A binder for this site on adenosylcobinamide kinase from Bacillaceae faces a problem of mixed chemistry. The surface spans a helix and neighbouring strands, where nonpolar side chains lie among polar groups that give up water only at a cost. The structures and binding effects described here all come from computation, not measurement.

The target sequence is: MHFVSGGACNGKSAWVKQQSFWREDALWVSAYRKDQLPQDFKPLTVIEGLEEYIRLDSLEHGEDAVRIWSRRMEEWISREQERRCRLVLIGTDITKGIVPVQAEDRLWRDTAGWVYQEIVRKAAEADLIWYGLATPLKRGAGN

The starting binder, a 68-residue minibinder, is: QNSFYSLQLVRALIKVAQKALPKFESLTEEMRDDLRDMIDFVLANAGPEDLEAAERLRERFEEAVAAQ

The predicted pose of the binder on its target:
């Protein structure tokens, strides 16, 4: 599992498409298109807009969104290993900056922050993208 | 104790700022503003081990602004 984070419009999706693992037949799933989360994976599966999927779950499930995403991460890691495929997760970092005034936006920010912590902890690779510059958040365990 | 993601994020942002500062003159105004906000975030969230690096980023940023 490879996590790609950074600010909005910082070139995260373009950076993924420039990587040596990139394939034109990738399954590209986007919250910004209102795609449903995938039921199965292709050899390369990209899920973008994690912050928006988290927002929708936070609105519907409140604080239970954390538990839902924790279980989902476990399921996705298992599926990636079983399918011998590559999962790339793209999420906009909304945890940096001014604390939101509205309670639902604070819950969203806190939920996304916790989910991103779990993703980075569990991911083999994690990168921060800043205007096309990639910096590792985490070195993979390697082999 | 600090969040694992928060610590990794601060350290990654220090590295990004260190890469961006030598190119300060070629950055757009929007990129320079974002770099300032990044350095402010780093200073506010750096642990003891990273504080010297964070303070030096602020110093280098101010020097780059003054050289404009």
């Amino acid at each position: 599992m490879h996590f790609v984070s950074g600010g909005a419009c910082n070139g995260k999706s373009a950076w993924v498409k420039q990587q040596s693992f990139w394939r034109e037949d990738a399954l590209w799933v986007s919250a910004y298109r209102k795609d449903q989360l995938p039921q199965d994976f292709k050899p390369l599966t990209v899920i973008e807009g994690l912050e928006e999927y988290i927002r929708l779950d936070s609105l519907e499930h409140g604080e239970d969104a954390v538990r839902i995403w924790s279980r989902r991460m476990e399921e996705w890691i298992s599926r990636e290993q079983e399918r011998r495929c590559r999962l790339v997760l793209i999420g906009t970092d909304i945890t940096k900056g001014i604390v939101p005034v509205q309670a639902e936006d604070r819950l969203w920010r806190d939920t996304a922050g916790w989910v991103y912590q779990e993703i980075v902890r569990k991911a083999a690779e994690a990168d921060l993208i800043w205007y096309g510059l990639a910096t590792p958040l985490k070195r993979g365990a390697g082999n | 104790q600090n969040s694992f993601y928060s610590l990794q994020l601060v350290r990654a942002l220090i590295k990004v700022a260190q890469k961006a500062l030598p190119k300060f003159e070629s950055l757009t105004e929007e990129m320079r503003d974002d770099l300032r906000d990044m350095i402010d975030f780093v200073l506010a969230n750096a642990g003891p081990e990273d504080l010297e690096a964070a303070e030096r980023l602020r110093e280098r940023f101010e020097e780059a602004v003054a050289a404009q």

The binder meets the target mainly through its first two helices. Each trial mutates the current lead, initially this starting design, and is judged against it.

The first trial combines Ser3 to Gln, Ala12 to Arg and Glu30 to Ala, and the variant is dropped, with far worse predicted binding. Ser3 originally hydrogen-bonds to target Gln117, Glu30 grazes target Tyr131, and Ala12 sits near target Leu128 and Thr135 to Leu137. The variant cannot be placed reliably, but crowding by the long, charged arginine is a plausible cause.

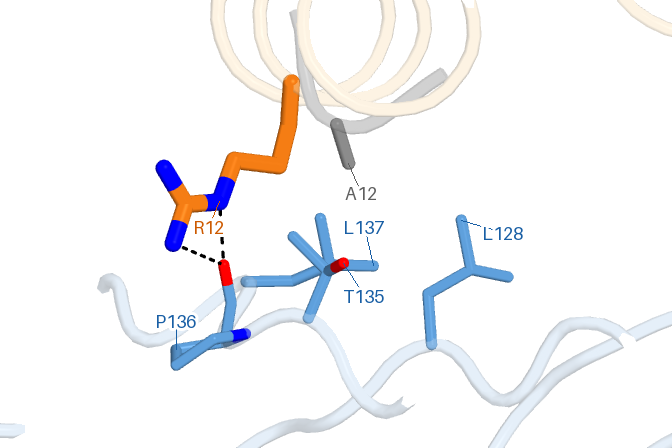
Binder Ala12 to Arg beside target Leu128, Thr135, Pro136 and Leu137, with the old side chain gray, the new one orange and target residues blue. Only one of the repeated predictions is pictured each time, with dashes for its possible hydrogen bonds; the description keeps to bonds found in a majority of the models.

For predicted binding, Lys19 to Arg is inconsequential. The lysine only brushes the target strand, whereas arginine rests against target Leu133 and hydrogen-bonds to Thr135 and the Ala134 backbone. These bonds may merely replace bonds to water, and the lead stays unchanged.

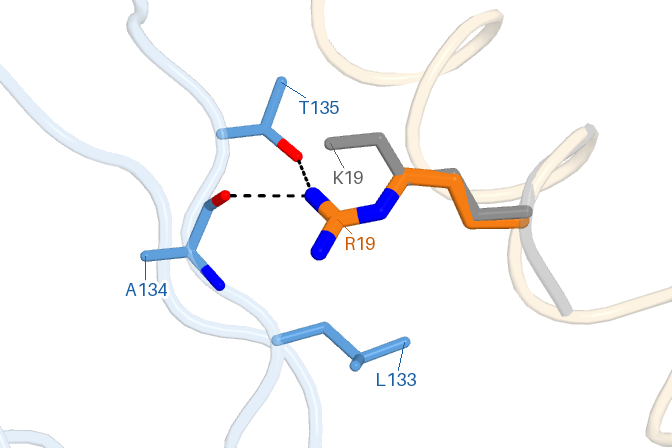
Binder Lys19 to Arg with target Leu133, Ala134 and Thr135.

After Leu13 to Ala, Glu30 to Met and Met38 to Ile, the binder is predicted to bind much more loosely. In the lead, Leu13 covers target Leu128 and Met38 lies against target Trp130, while Glu30 is peripheral. Shortening one nonpolar contact and branching another could spoil the fit, although no dependable arrangement emerges to confirm this.

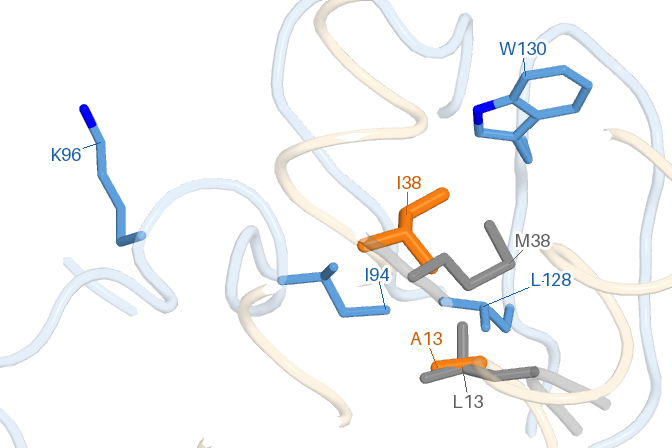
Binder Met38 to Ile and Leu13 to Ala with target Ile94, Lys96, Leu128 and Trp130.

In this model, Phe4 to Tyr, Lys19 to Gln and Phe41 to Glu together leave predicted binding no better or worse. Residue 4 loses its contact with target Val120, residue 41 largely withdraws from target Lys96, and the bond from Ser3 to target Gln117 disappears. Gln19 gains a hydrogen bond to target Thr135. Either it compensates or the lost contacts matter little, and nothing is carried forward.

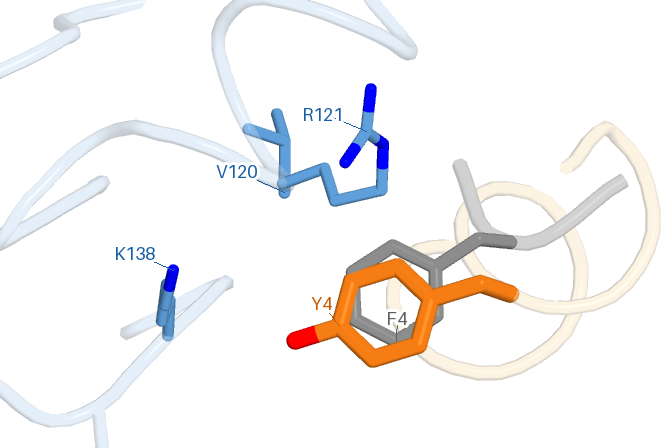
Binder Phe4 to Tyr with target Val120, Arg121 and Lys138.

The variant carrying Phe4 to Leu, Tyr5 to Ala and Ala20 to Met is predicted to bind worse and is discarded. It removes both aromatic rings from the target helix, where Phe4 meets Val120 and Tyr5 spans Tyr116, Gln117 and Val120. It also adds bulk beside target Trp130. With its position uncertain, either change could be responsible.

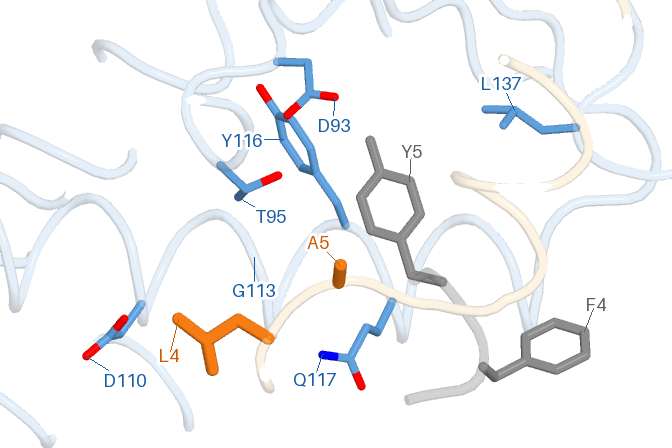
Binder Tyr5 to Ala and Phe4 to Leu, overlaid on the lead's pose, with target residues including Tyr116, Gln117 and Leu137.

Pairing Gln8 to Asp with Met38 to Gln harms predicted binding. Gln8 only skims target Leu137 and Lys138, while Met38 offers a nonpolar surface to target Trp130. The new contacts are unresolved, but an amide may suit that indole less well than methionine does.

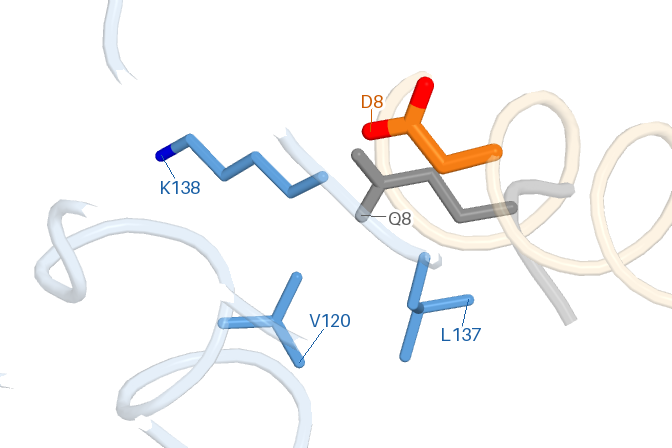
Binder Gln8 to Asp with target Val120, Leu137 and Lys138.

With Tyr5 to Asn, Leu9 to Met and Ala12 to Asp, binding is expected to be much weaker. The Tyr5 ring leaves the target helix, the Leu9 side chain against target Leu128 is reshaped, and a charge arrives near target Leu128 and Leu137. Burying that carboxylate would be costly, though the variant has no trustworthy placement to show it.

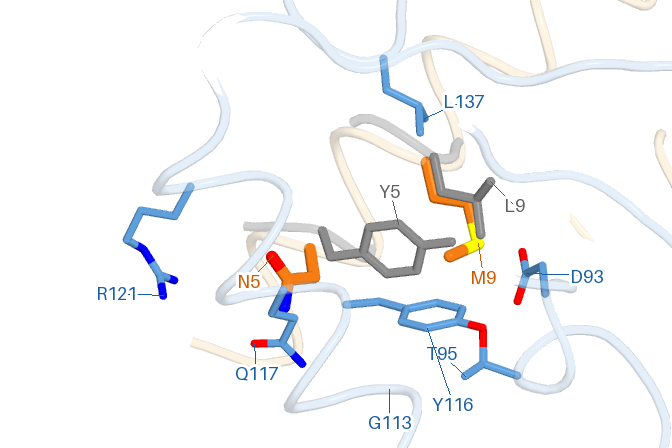
Binder Tyr5 to Asn and Leu9 to Met, overlaid on the lead's pose, with target residues including Tyr116, Gln117 and Leu137.

Ala12 to Ser alone is predicted to leave the binder worse at binding, and its position on the target becomes uncertain. Only a hydroxyl is added, which suggests that the space by target Leu128, Pro136 and Leu137 tolerates little extra size or polarity. Serine also favors helices less than alanine does.

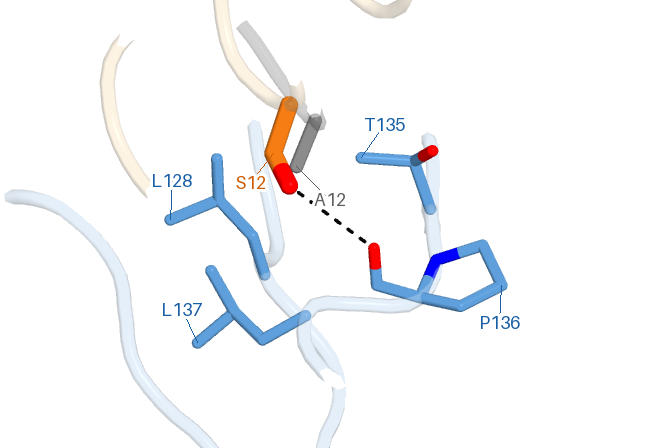
Binder Ala12 to Ser with target Leu128, Thr135, Pro136 and Leu137.

The Tyr5 to Phe, Lys15 to Glu and Asp34 to Gly variant is rejected, with poorer predicted binding. It removes the Tyr5 hydroxyl, reverses the charge beside target Thr135, and deletes a side chain that hydrogen-bonds to target Trp130 and touches Tyr131. Glycine may also loosen the second helix. No reliable complex forms in the model, and the effects cannot be separated.

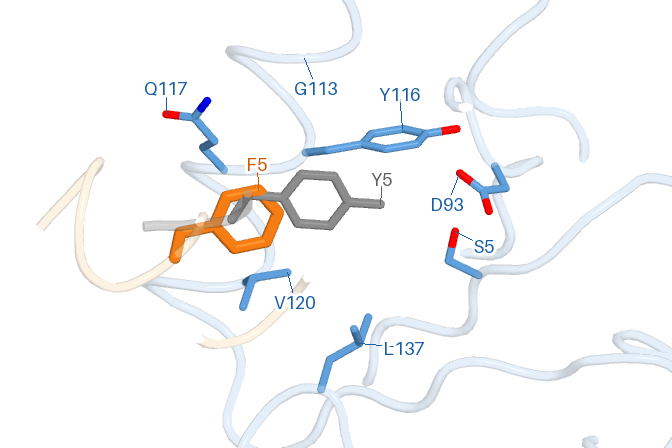
Binder Tyr5 to Phe with target residues including Tyr116, Gln117 and Val120.

For predicted binding, Gln8 to Tyr with Lys15 to Arg is beneficial, and this variant becomes the current lead. Where glutamine made only glancing contact, Tyr8 lies against target Val120 and Leu137. Where lysine simply leaned on target Thr135, Arg15 hydrogen-bonds to it and to the Pro136 backbone. Both the added nonpolar cover and the new bonds may contribute.

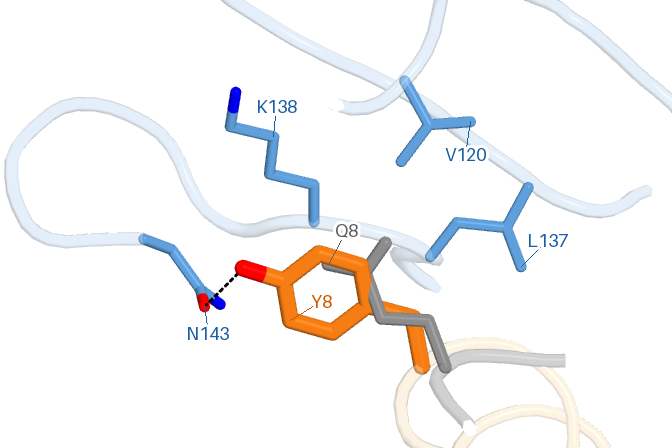
Binder Gln8 to Tyr with target Val120, Leu137, Lys138 and Asn143.

After Ala12 to Leu, the binder is expected to bind far more loosely and has no well-defined position. Ala12 sits against target Leu137 in the current lead. Because a nonpolar replacement fares badly, as do the variants with serine, aspartate and arginine, lack of room is the simplest shared explanation.

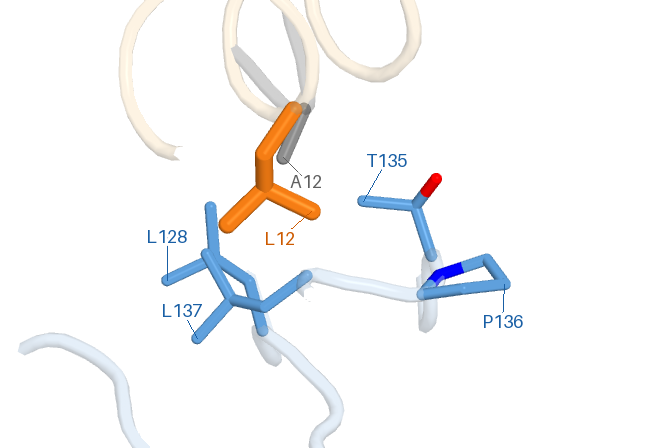
Binder Ala12 to Leu, overlaid on the lead's pose, with target Leu128, Thr135, Pro136 and Leu137.

In this model, Val16 to Met improves predicted binding, and it joins the current lead. Valine reaches target Trp130 and Thr135, while methionine extends to Leu128, Ile129, Leu133 and Ala134 as well. Its flexible chain seems to fill space between the strands that valine leaves open. Elsewhere, Tyr8 gains contact with target Lys138, and Asp34 bonds to target Tyr131.

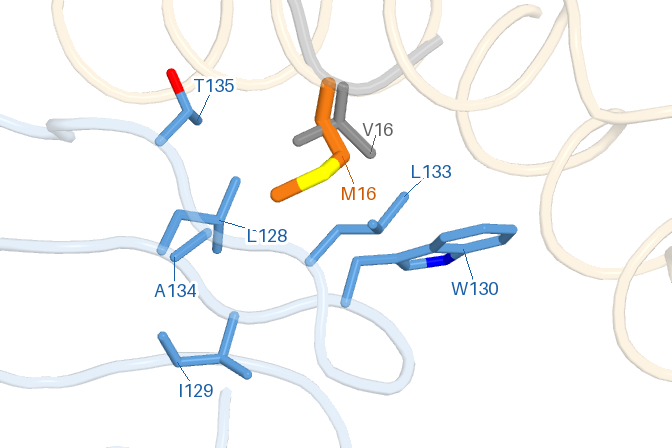
Binder Val16 to Met with target Leu128, Ile129, Trp130, Leu133, Ala134 and Thr135.

The Ala20 to His variant is set aside, as it is predicted to bind worse. Histidine keeps alanine's contact with target Trp130 and adds Leu133, and Tyr5 and Leu9 also gain contacts. However, Arg15 loses its bond to target Thr135, Met16 leaves target Leu128, and Phe4 leaves target Arg121. The larger ring may shift the whole first helix.

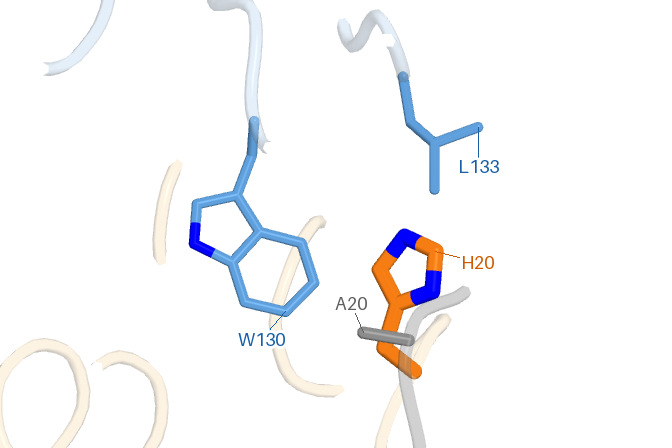
Binder Ala20 to His with target Trp130 and Leu133.

Together, Asn2 to Val, Phe4 to Tyr and Lys19 to Ala are harmful to predicted binding. Residue 2 loses target Gln117, and residue 4 trades contact with target Arg121 for a faint touch on Gln117. Alanine cannot keep the bond that Lys19 now makes to the target Ala134 backbone, and the bond from Asp34 to target Tyr131 also goes. These losses may add up.

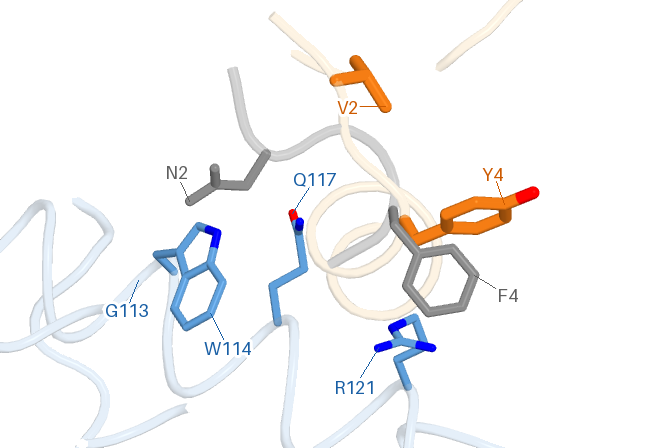
Binder Phe4 to Tyr and Asn2 to Val with target Gly113, Trp114, Gln117 and Arg121.

After Phe4 to Trp, Leu27 to Phe and Leu57 to Val, the binder is predicted to bind more tightly, and all three enter the current lead. The broad Trp4 indole covers target Gln117 and Val120 as well as Arg121. Phe27 keeps leucine's contact with target Trp130, now ring against ring, while residue 57 stays off the interface. Some contacts lapse: Tyr5 with target Tyr116, Tyr8 with target Val120, and Met31 with target Trp130. The larger aromatics plausibly outweigh these losses, but neither is tested alone.

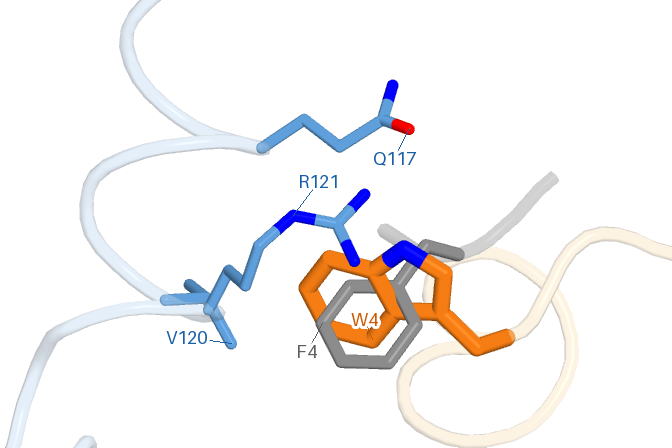
Binder Phe4 to Trp with target Gln117, Val120 and Arg121.

Leu13 to Ile leaves the modelled binding weaker, so the lead is retained. Leucine rests on target Leu128, whereas isoleucine, branched nearer the backbone, scarcely reaches it. Met31 regains target Trp130, and Asp34 moves its bond from target Tyr131 to Trp130, evidently without compensating.

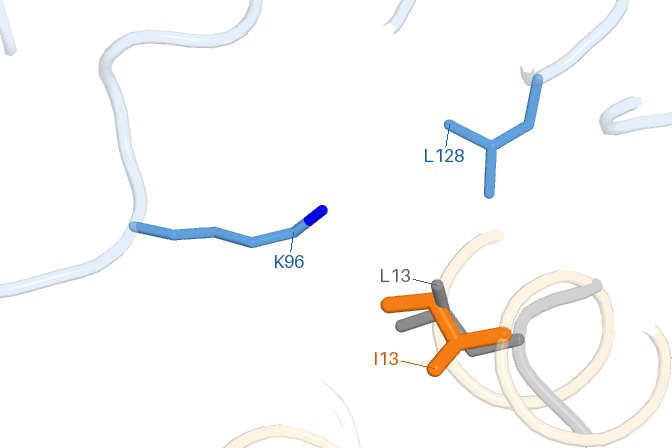
Binder Leu13 to Ile with target Lys96 and Leu128.

The best design overall carries Trp4, Tyr8, Arg15, Met16, Phe27 and Val57. It has a confidently modelled interface and is predicted to bind far better than the start.

Its sequence is: QNSWYSLYLVRALIRMAQKALPKFESFTEEMRDDLRDMIDFVLANAGPEDLEAAERVRERFEEAVAAQ

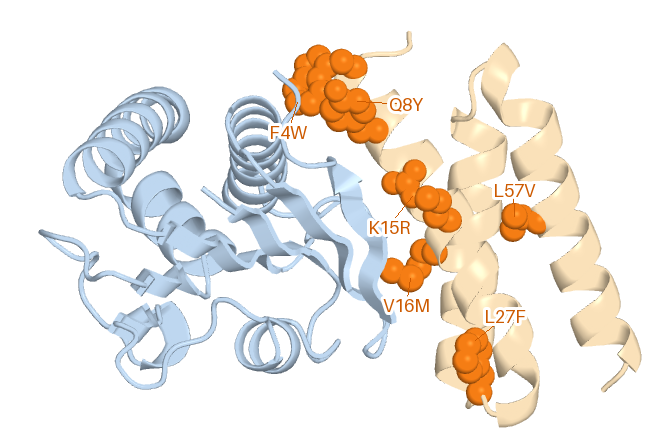
The final complex, with the target pale blue, the binder pale orange and side chains that differ from the start as orange spheres.

The predictions favor a binder that covers the target's nonpolar strand surface with closely fitted side chains. Leu13 meets target Leu128, Leu9 and Ala12 meet target Leu137, and a long, flexible Met16 bridges the strands. Ala20, Phe27, Leu35 and Met38 surround target Trp130, while aromatic Trp4 and Tyr5 cover target Gln117 and Val120. Hydrogen bonds from Arg15, Lys19 and Asp34 reach target Thr135, the Pro136 and Ala134 backbone, and Tyr131, although position 19 also tolerates arginine or glutamine. The clearest things to avoid are anything larger than alanine at position 12, a bulky residue at 20, and isoleucine in place of leucine at 13. Less certainly, since these changes come only in combinations, the predictions also disfavor replacing Tyr5, Asp34 or Met38.